Engineer: The target is an archaeal PqqD family protein: MDIFPVRRQVEWTILESGFIEITLDKKLSKIEERVARIVGAPMFVRRPMDEMNSALWLLMDGTRNVREIIEEMDAQFDETISPVDERVSNSIAMFVEIGLVSLTAMKDDYDWDIGPSVI

The starting minibinder is: ESEILKNFMKIALKVFKERRVRFMSEELEEGGLSPENKEKVREFFEEVKSIDIEEMSEEDAVEIYFYLVEKSEKLREELLASQ

Here is the predicted structure of the unmutated complex.
Amino acid sequence: MDIFPVRRQVEWTILESGFIEITLDKKLSKIEERVARIVGAPMFVRRPMDEMNSALWLLMDGTRNVREIIEEMDAQFDETISPVDERVSNSIAMFVEIGLVSLTAMKDDYDWDIGPSVI
Amino acid sequence: ESEILKNFMKIALKVFKERRVRFMSEELEEGGLSPENKEKVREFFEEVKSIDIEEMSEEDAVEIYFYLVEKSEKLREELLASQ
Repeated sequence: MDIFPVRRQVEWTILESGFIEITLDKKLSKIEERVARIVGAPMFVRRPMDEMNSALWLLMDGTRNVREIIEEMDAQFDETISPVDERVSNSIAMFVEIGLVSLTAMKDDYDWDIGPSVI
Repeated sequence: ESEILKNFMKIALKVFKERRVRFMSEELEEGGLSPENKEKVREFFEEVKSIDIEEMSEEDAVEIYFYLVEKSEKLREELLASQ
């Protein structure tokens, strides 16, 4: 099965270091936060990513399946396949569960803006 | 192909189950949900909790994952509408 991870519409920026920082506005009421928690909508605060997760984030643009993402990560970080497969797969799965990434069964299967936030 | 890559959707579903069961359990015990909404959450909680991922094929994991995501979105809409 070809599964295509794609960034959801969240606020994020590229720091001067080149690393990614995710920001979520705390506009939700307490009731909305409870519902989001129950159904797994985004529930995080500002957090800079390390170099590896930053590269992974950029690759999840809906044009690459999981295998292709792992191959590109392996090429960029010169890791052995076994650690790269596990680390990348687990990272994608966590991005999906915390609501930052969606999984689709078809390439380019989204209709929202996946780019970085504008100042 | 590694065993991890062959089982990616089972990994995704396992992460989904572990986190959602924990959060729903907490809300069912300490939340301020109406009795009607609490029952809707309990029904989804029991459905997710009952999934036996270990014995599941990757093909079944794909189908079940997308089914649960859709059902989760419908539940969200129902809970927000009843506020």

Analyst: All structures and binding effects here are computed predictions, not laboratory measurements.

Engineer: What does mutating the binder's phenylalanine 16 to glutamine do?

Analyst: It is predicted to impair binding. Phe16, in helix 1, only grazes target Glu97, yet the mutant cannot be placed reliably on the target. The ring may support the binder's own fold.

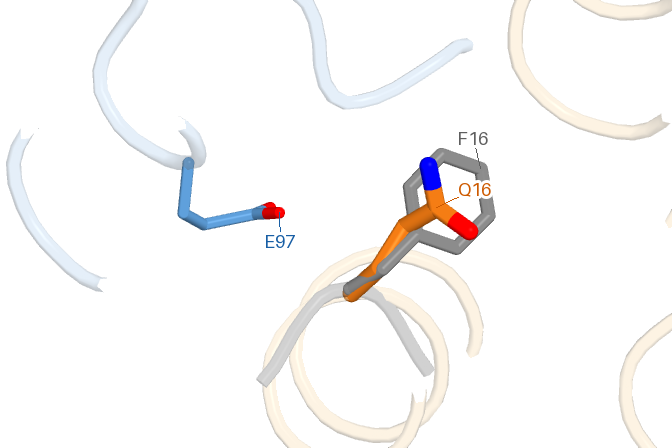
Phenylalanine 16 to glutamine beside target Glu97, with the old side chain gray, the new one orange and the target blue. Dashes in these pictures mark polar contacts in a single prediction; a bond that most other predictions lack is treated as absent in the text.

Engineer: And methionine 24 to isoleucine, in the same helix?

Analyst: That is predicted to improve binding, giving the best design so far. Met24 rests against target Ile38, which isoleucine only brushes, so the local contact doesn't explain the gain. Contacts also rearrange elsewhere, with binder Ile11 reaching target Ser89.

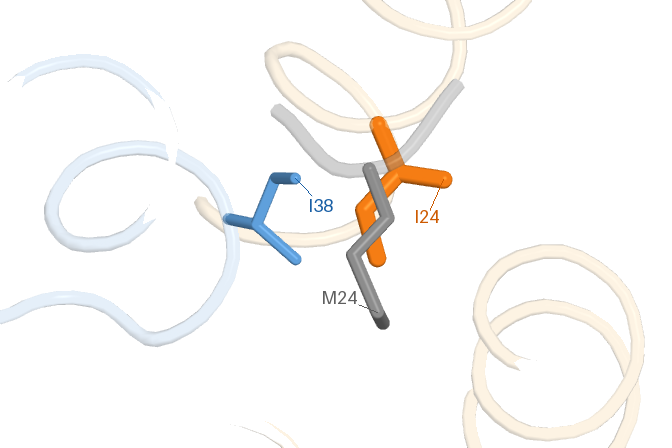
Methionine 24 to isoleucine, with target Ile38.

Engineer: Keeping Ile24, what about phenylalanine 66 to leucine?

Analyst: This is predicted to impair binding severely. From helix 3, the ring lies against target Ile3 and Leu103, whereas leucine hardly reaches Leu103. The smaller side chain probably leaves this hydrophobic patch underfilled.

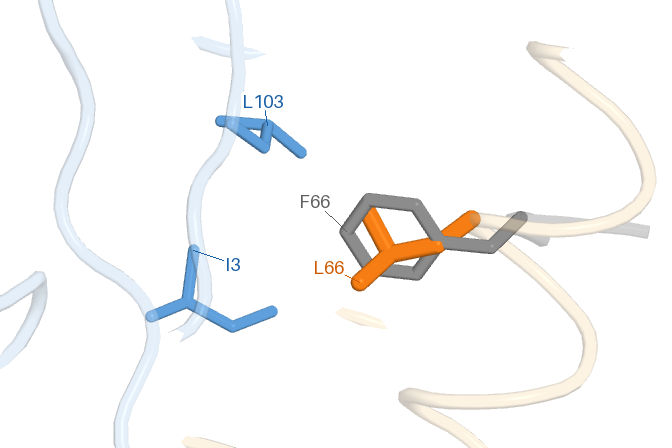
Phenylalanine 66 to leucine, with target Ile3 and Leu103.

Engineer: How does isoleucine 51 to leucine fare?

Analyst: It is predicted to impair binding. Neither residue holds a contact with the target from this loop. Contacts change around the binder's first helix, but the cause of the loss is unclear.

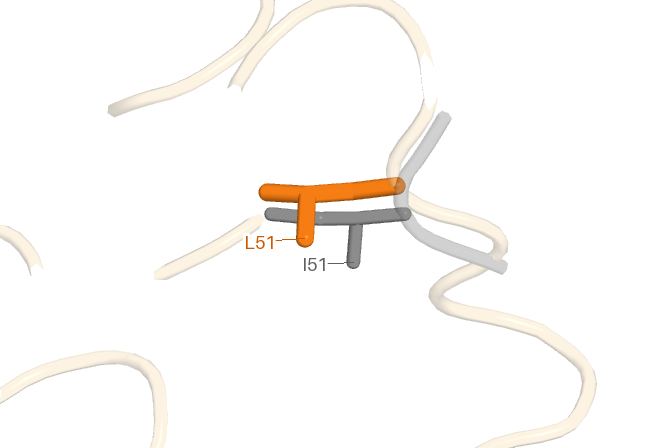
Isoleucine 51 to leucine, with no target residue nearby.

Engineer: Suppose we combine arginine 19 to leucine, glutamate 58 to leucine, phenylalanine 66 to isoleucine and arginine 76 to lysine.

Analyst: Together they are predicted to impair binding. The binder shifts, and Leu19 touches target Met94 and Glu97 but cannot form arginine's salt bridge to Glu97. In helix 3, position 66 lets go of target Ile3 and Leu103, position 76 of Val35 and Val39, and position 58 of its faint contact with Met1. No single mutation can be blamed.

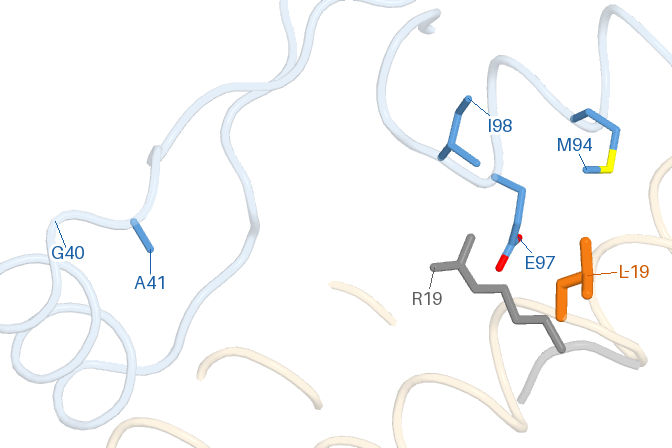
Arginine 19 to leucine, with target residues including Met94 and Glu97.

Engineer: What about alanine 12 to isoleucine?

Analyst: The mutation is predicted to improve binding and joins Ile24 in the best design so far. Alanine, in helix 1, scarcely reaches target Ala93, while isoleucine nestles against Ala93, Val96 and Leu103. It likely fills hydrophobic space that a methyl group leaves empty.

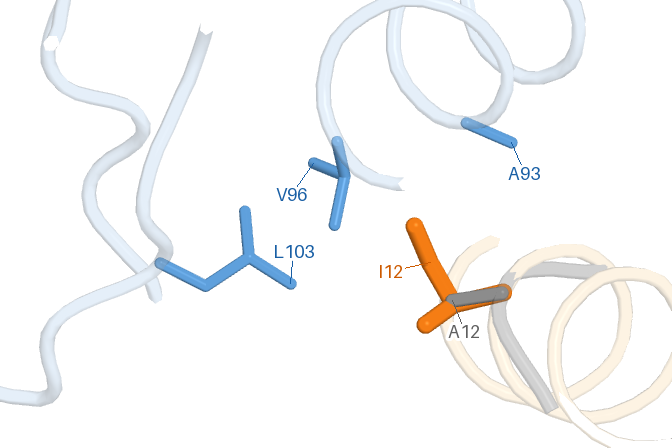
Alanine 12 to isoleucine, with target Ala93, Val96 and Leu103.

Engineer: And glutamate 70 to lysine?

Analyst: Predicted binding is about the same, so Glu70 stays. Neither side chain engages the target from this spot on helix 3, which may be why reversing the charge matters little.

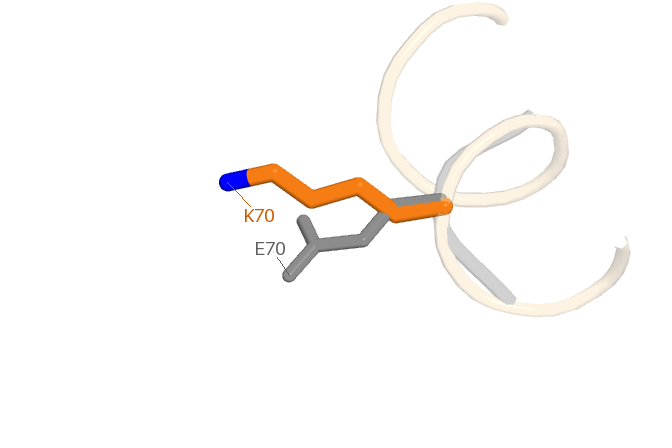
Glutamate 70 to lysine, with no target residue nearby.

Engineer: What happens with phenylalanine 23 to isoleucine?

Analyst: It is predicted to leave binding essentially unchanged and is not kept here. Isoleucine, in helix 1, leans on target Arg37, which the ring only skims, but that closer contact brings no evident benefit.

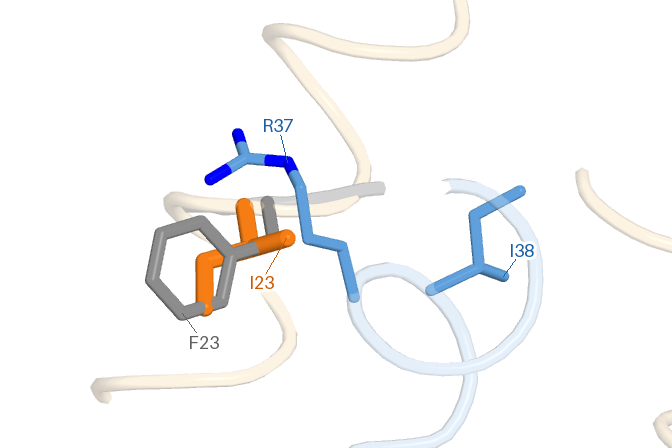
Phenylalanine 23 to isoleucine, with target Arg37 and Ile38.

Engineer: How about glutamate 58 to methionine?

Analyst: That is predicted to impair binding. Both residues only graze target Met1 from helix 3. Elsewhere, binder Ile4 loses target Arg67 and binder Leu5 loses target Met1, so the effect may be indirect.

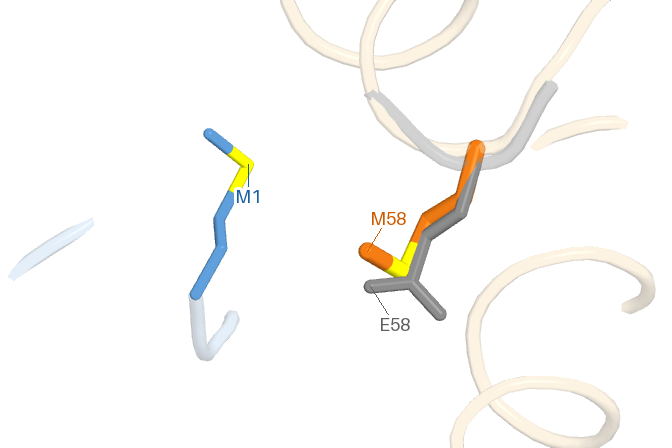
Glutamate 58 to methionine, with target Met1.

Engineer: Take phenylalanine 23 to isoleucine together with glutamate 36 to lysine, valine 62 to isoleucine and serine 72 to methionine.

Analyst: This combination is predicted to improve binding, and all four enter the best design so far. In helix 3, Met72 settles against target Val39, which serine hardly reaches, and Ile62 keeps valine's contacts with target Met1 and Ile3. Ile23 meets target Arg37, while position 36, in helix 2, stays off the interface. Binder Arg20 moves its hydrogen bonding from the backbone of target Val39 to that of Arg37 and Ile38. Fuller hydrophobic packing may help, but no one mutation can take the credit.

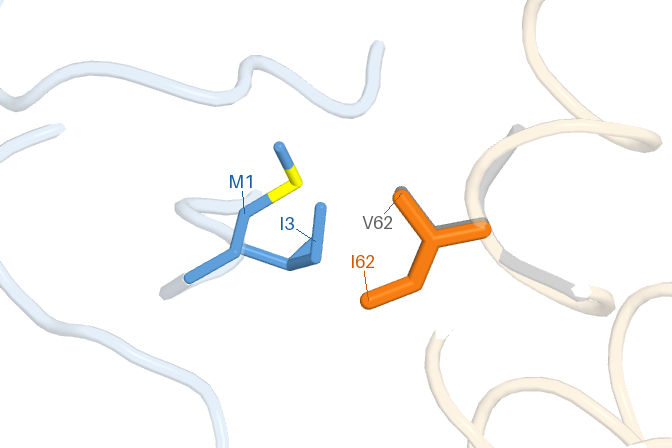
Valine 62 to isoleucine, with target Met1 and Ile3.

Engineer: From there, what about leucine 5 to lysine, phenylalanine 8 to asparagine, glutamate 27 to isoleucine and leucine 33 to aspartate?

Analyst: They are predicted to impair binding greatly, and the binder docks differently. Leu5 and Phe8 normally cover a largely hydrophobic target surface of Ile3, Val66, Ser89, Ile92 and Leu103. Lys5 makes no lasting contact, and Asn8 instead meets target Asp2 and Ile3. Position 27 loses its salt bridges to target Arg34 and Arg37, and loop position 33 leaves Arg34. Lost burial and lost charge pairing could both contribute.

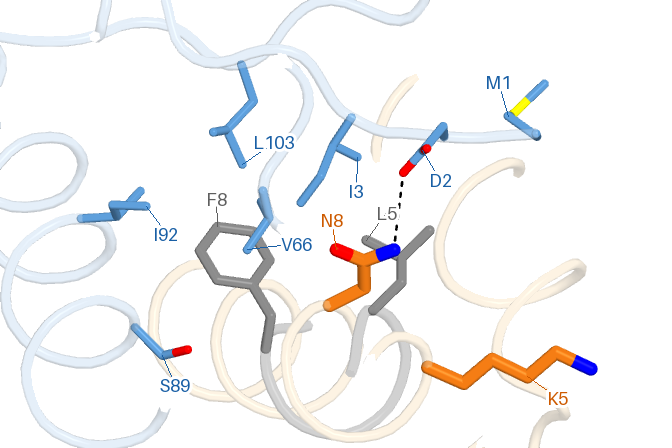
Phenylalanine 8 to asparagine and leucine 5 to lysine, with target residues including Asp2, Ile3, Val66, Ile92 and Leu103.

Engineer: And glycine 32 to leucine?

Analyst: Binding is predicted to stay much the same, so glycine remains. Leucine lies against target Arg34, which glycine only brushes, but the binder's loop neighbours Gly31 and Leu33 lose their hold on that arginine. The changes may cancel out.

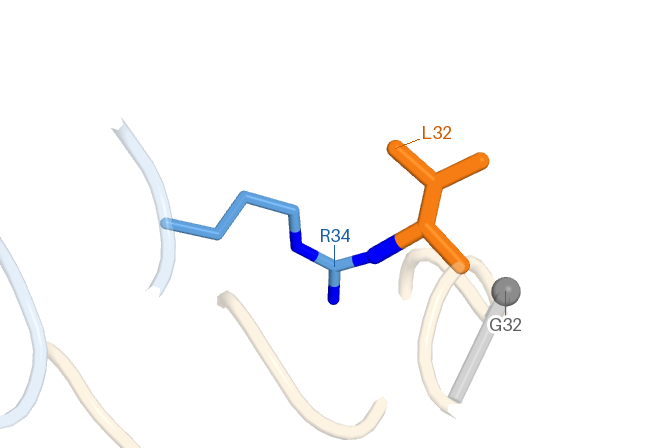
Glycine 32 to leucine, with target Arg34.

Engineer: What of glutamate 1 to methionine, isoleucine 11 to glutamate, asparagine 37 to glycine and tyrosine 65 to phenylalanine?

Analyst: The set is predicted to impair binding sharply. Position 1 loses its backbone hydrogen bond to target Arg67. Glu11 adds a hydrogen bond to target Asn90, Phe65 adds target Ile3 to its Leu103 contact, and position 37 stays clear of the target. However, the binder shifts, taking Ile12 off target Leu103 and breaking Arg20's bonds to the target backbone. The individual effects can't be separated.

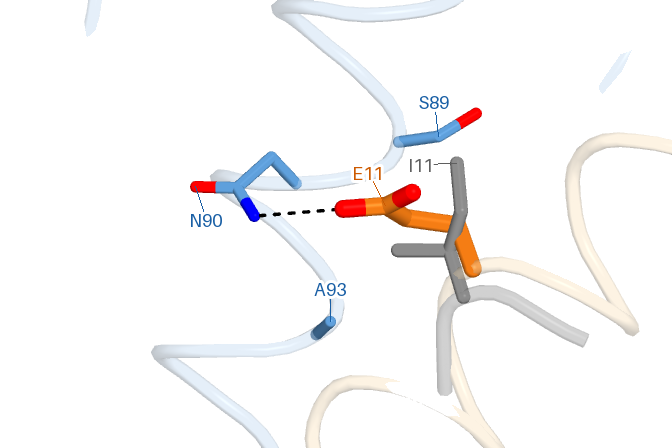
Isoleucine 11 to glutamate, with target Ser89, Asn90 and Ala93.

Engineer: How does alanine 61 to methionine do?

Analyst: No real change in binding is predicted, and it isn't carried forward. Neither residue at this helix 3 position steadily touches the target, although binder Phe66 picks up target Ala105.

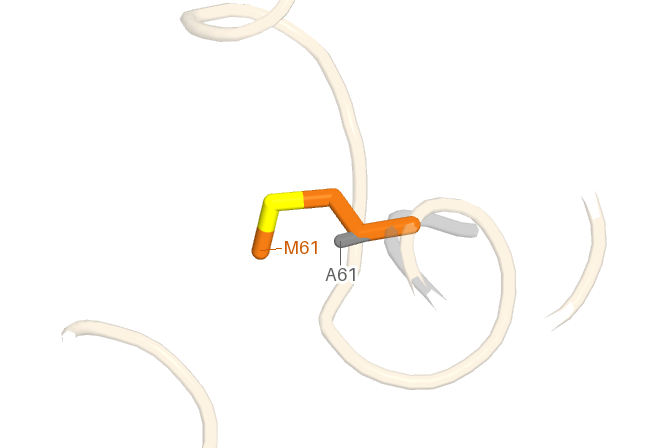
Alanine 61 to methionine, with no target residue nearby.

Engineer: Consider phenylalanine 8 to glutamine, isoleucine 12 to tryptophan, glutamate 30 to phenylalanine and tyrosine 65 to leucine.

Analyst: These are predicted to impair binding severely. The mutant has no dependable docked arrangement, so its contacts are unknown. Beforehand, binder Phe8, Ile12 and Tyr65 converge on target Leu103, while Glu30 just skims target Arg34. A polar glutamine and a bulky tryptophan could plausibly disrupt that hydrophobic cluster, though neither is tested alone.

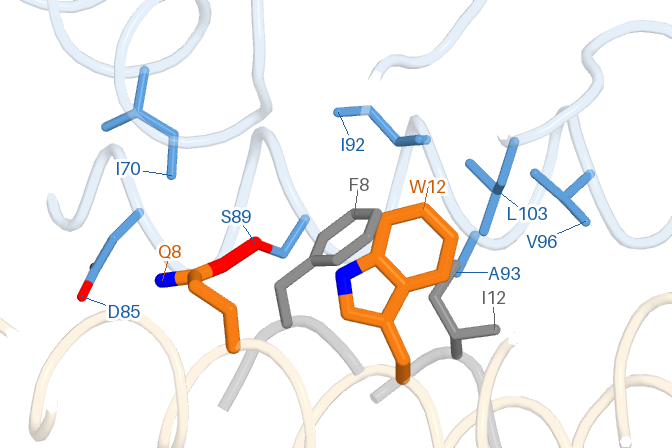
Phenylalanine 8 to glutamine and isoleucine 12 to tryptophan, with target residues including Ile92, Ala93, Val96 and Leu103.

Engineer: What about glutamate 1 to tryptophan?

Analyst: It is predicted to impair binding greatly. At the binder's N-terminus, tryptophan rests on target Arg67 without the backbone hydrogen bond. Binder Ile4 moves over to target Asp85 and Glu86, Leu5 loses target Ile3, and Phe8 loses target Leu103. Glutamate may suit the positive arginine and help seat helix 1.

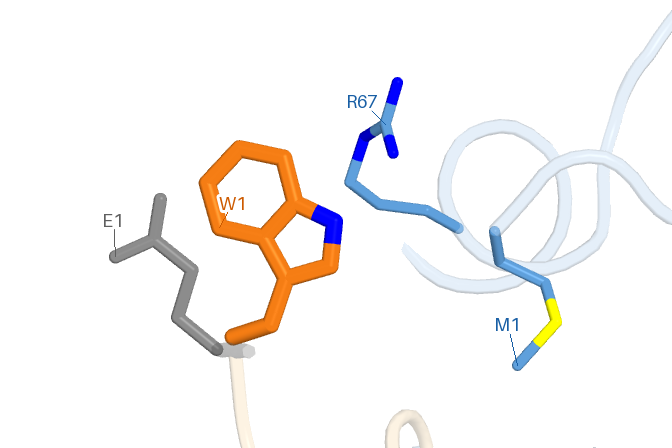
Glutamate 1 to tryptophan, with target Met1 and Arg67.

Engineer: And leucine 5 to methionine?

Analyst: This mutation is predicted to impair binding strongly. Leucine sits against target Ile3 and Val66, whereas methionine turns to Arg67 and Ile70, and binder Phe8 again loses target Leu103. Leucine's branched shape seems to matter beyond its hydrophobicity.

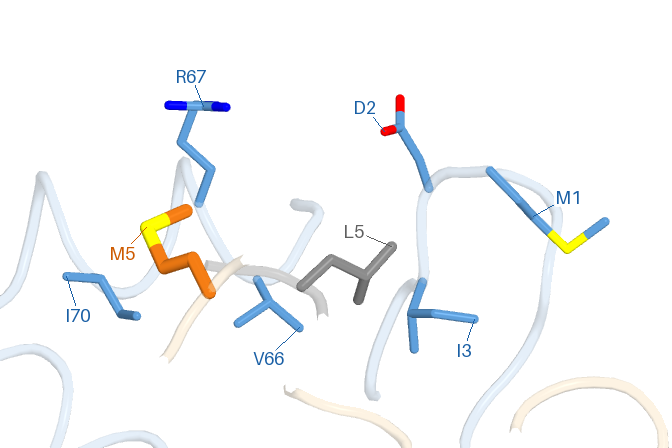
Leucine 5 to methionine, with target residues including Ile3, Val66, Arg67 and Ile70.

Engineer: What does glycine 32 to threonine do?

Analyst: Predicted binding is about level, so glycine stays. Threonine touches and hydrogen bonds to target Arg34, but binder Glu27 and Gly31 lose their backbone hydrogen bonds to it. As with leucine, this looks like an even trade.

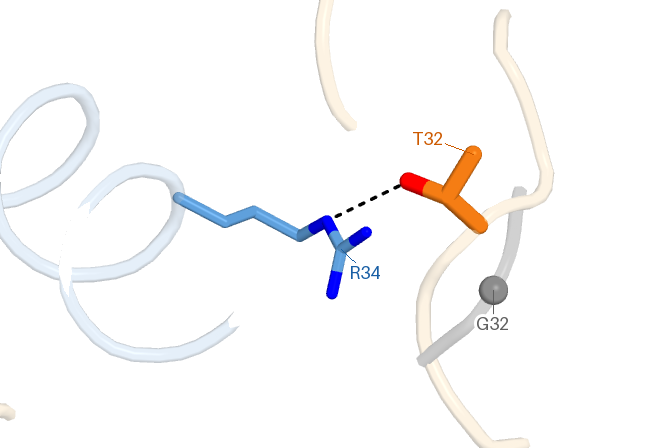
Glycine 32 to threonine, with target Arg34.

Engineer: Which design is best overall?

Analyst: The one combining alanine 12, phenylalanine 23, methionine 24 and valine 62 each to isoleucine with glutamate 36 to lysine and serine 72 to methionine. It is predicted to bind far better than the start, with a confidently modelled interface.

Its sequence is: ESEILKNFMKIILKVFKERRVRIISEELEEGGLSPKNKEKVREFFEEVKSIDIEEMSEEDAIEIYFYLVEKMEKLREELLASQ

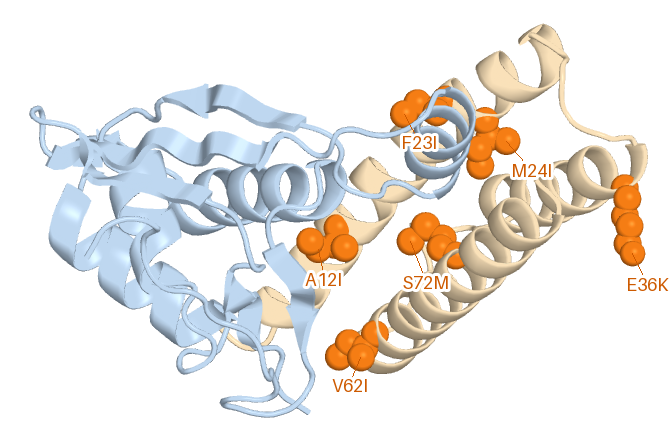
The final complex, with the target pale blue, the binder pale orange and the mutated side chains as orange spheres.

Engineer: So what does this target want from a binder?

Analyst: The predictions favor closely fitted hydrophobic side chains on the target surface formed by Ile3, Val66, Ile92, Val96 and Leu103. On the binder, that means leucine at 5, isoleucine at 12 and phenylalanine at 66, with Phe8, Ile62 and Tyr65 completing the cluster. A second target patch, Val35, Ile38 and Val39, is covered by binder Ile24, Met72, Leu75, Arg76 and Leu79, though their individual worth is less certain.

Around these patches, the favored design pairs binder Glu1 with target Arg67, binder Arg19 and Arg20 with target Glu97, and binder Glu27 with target Arg34 and Arg37. Binder positions 32, 61 and 70 tolerate the mutations tried.

The predictions argue against shrinking binder Phe66, reshaping Leu5, putting a large hydrophobe at position 1 and, from combined mutants only, making position 8 polar or removing the salt bridges. They also favor keeping Phe16, Ile51 and Glu58, even though these have little or no contact with the target.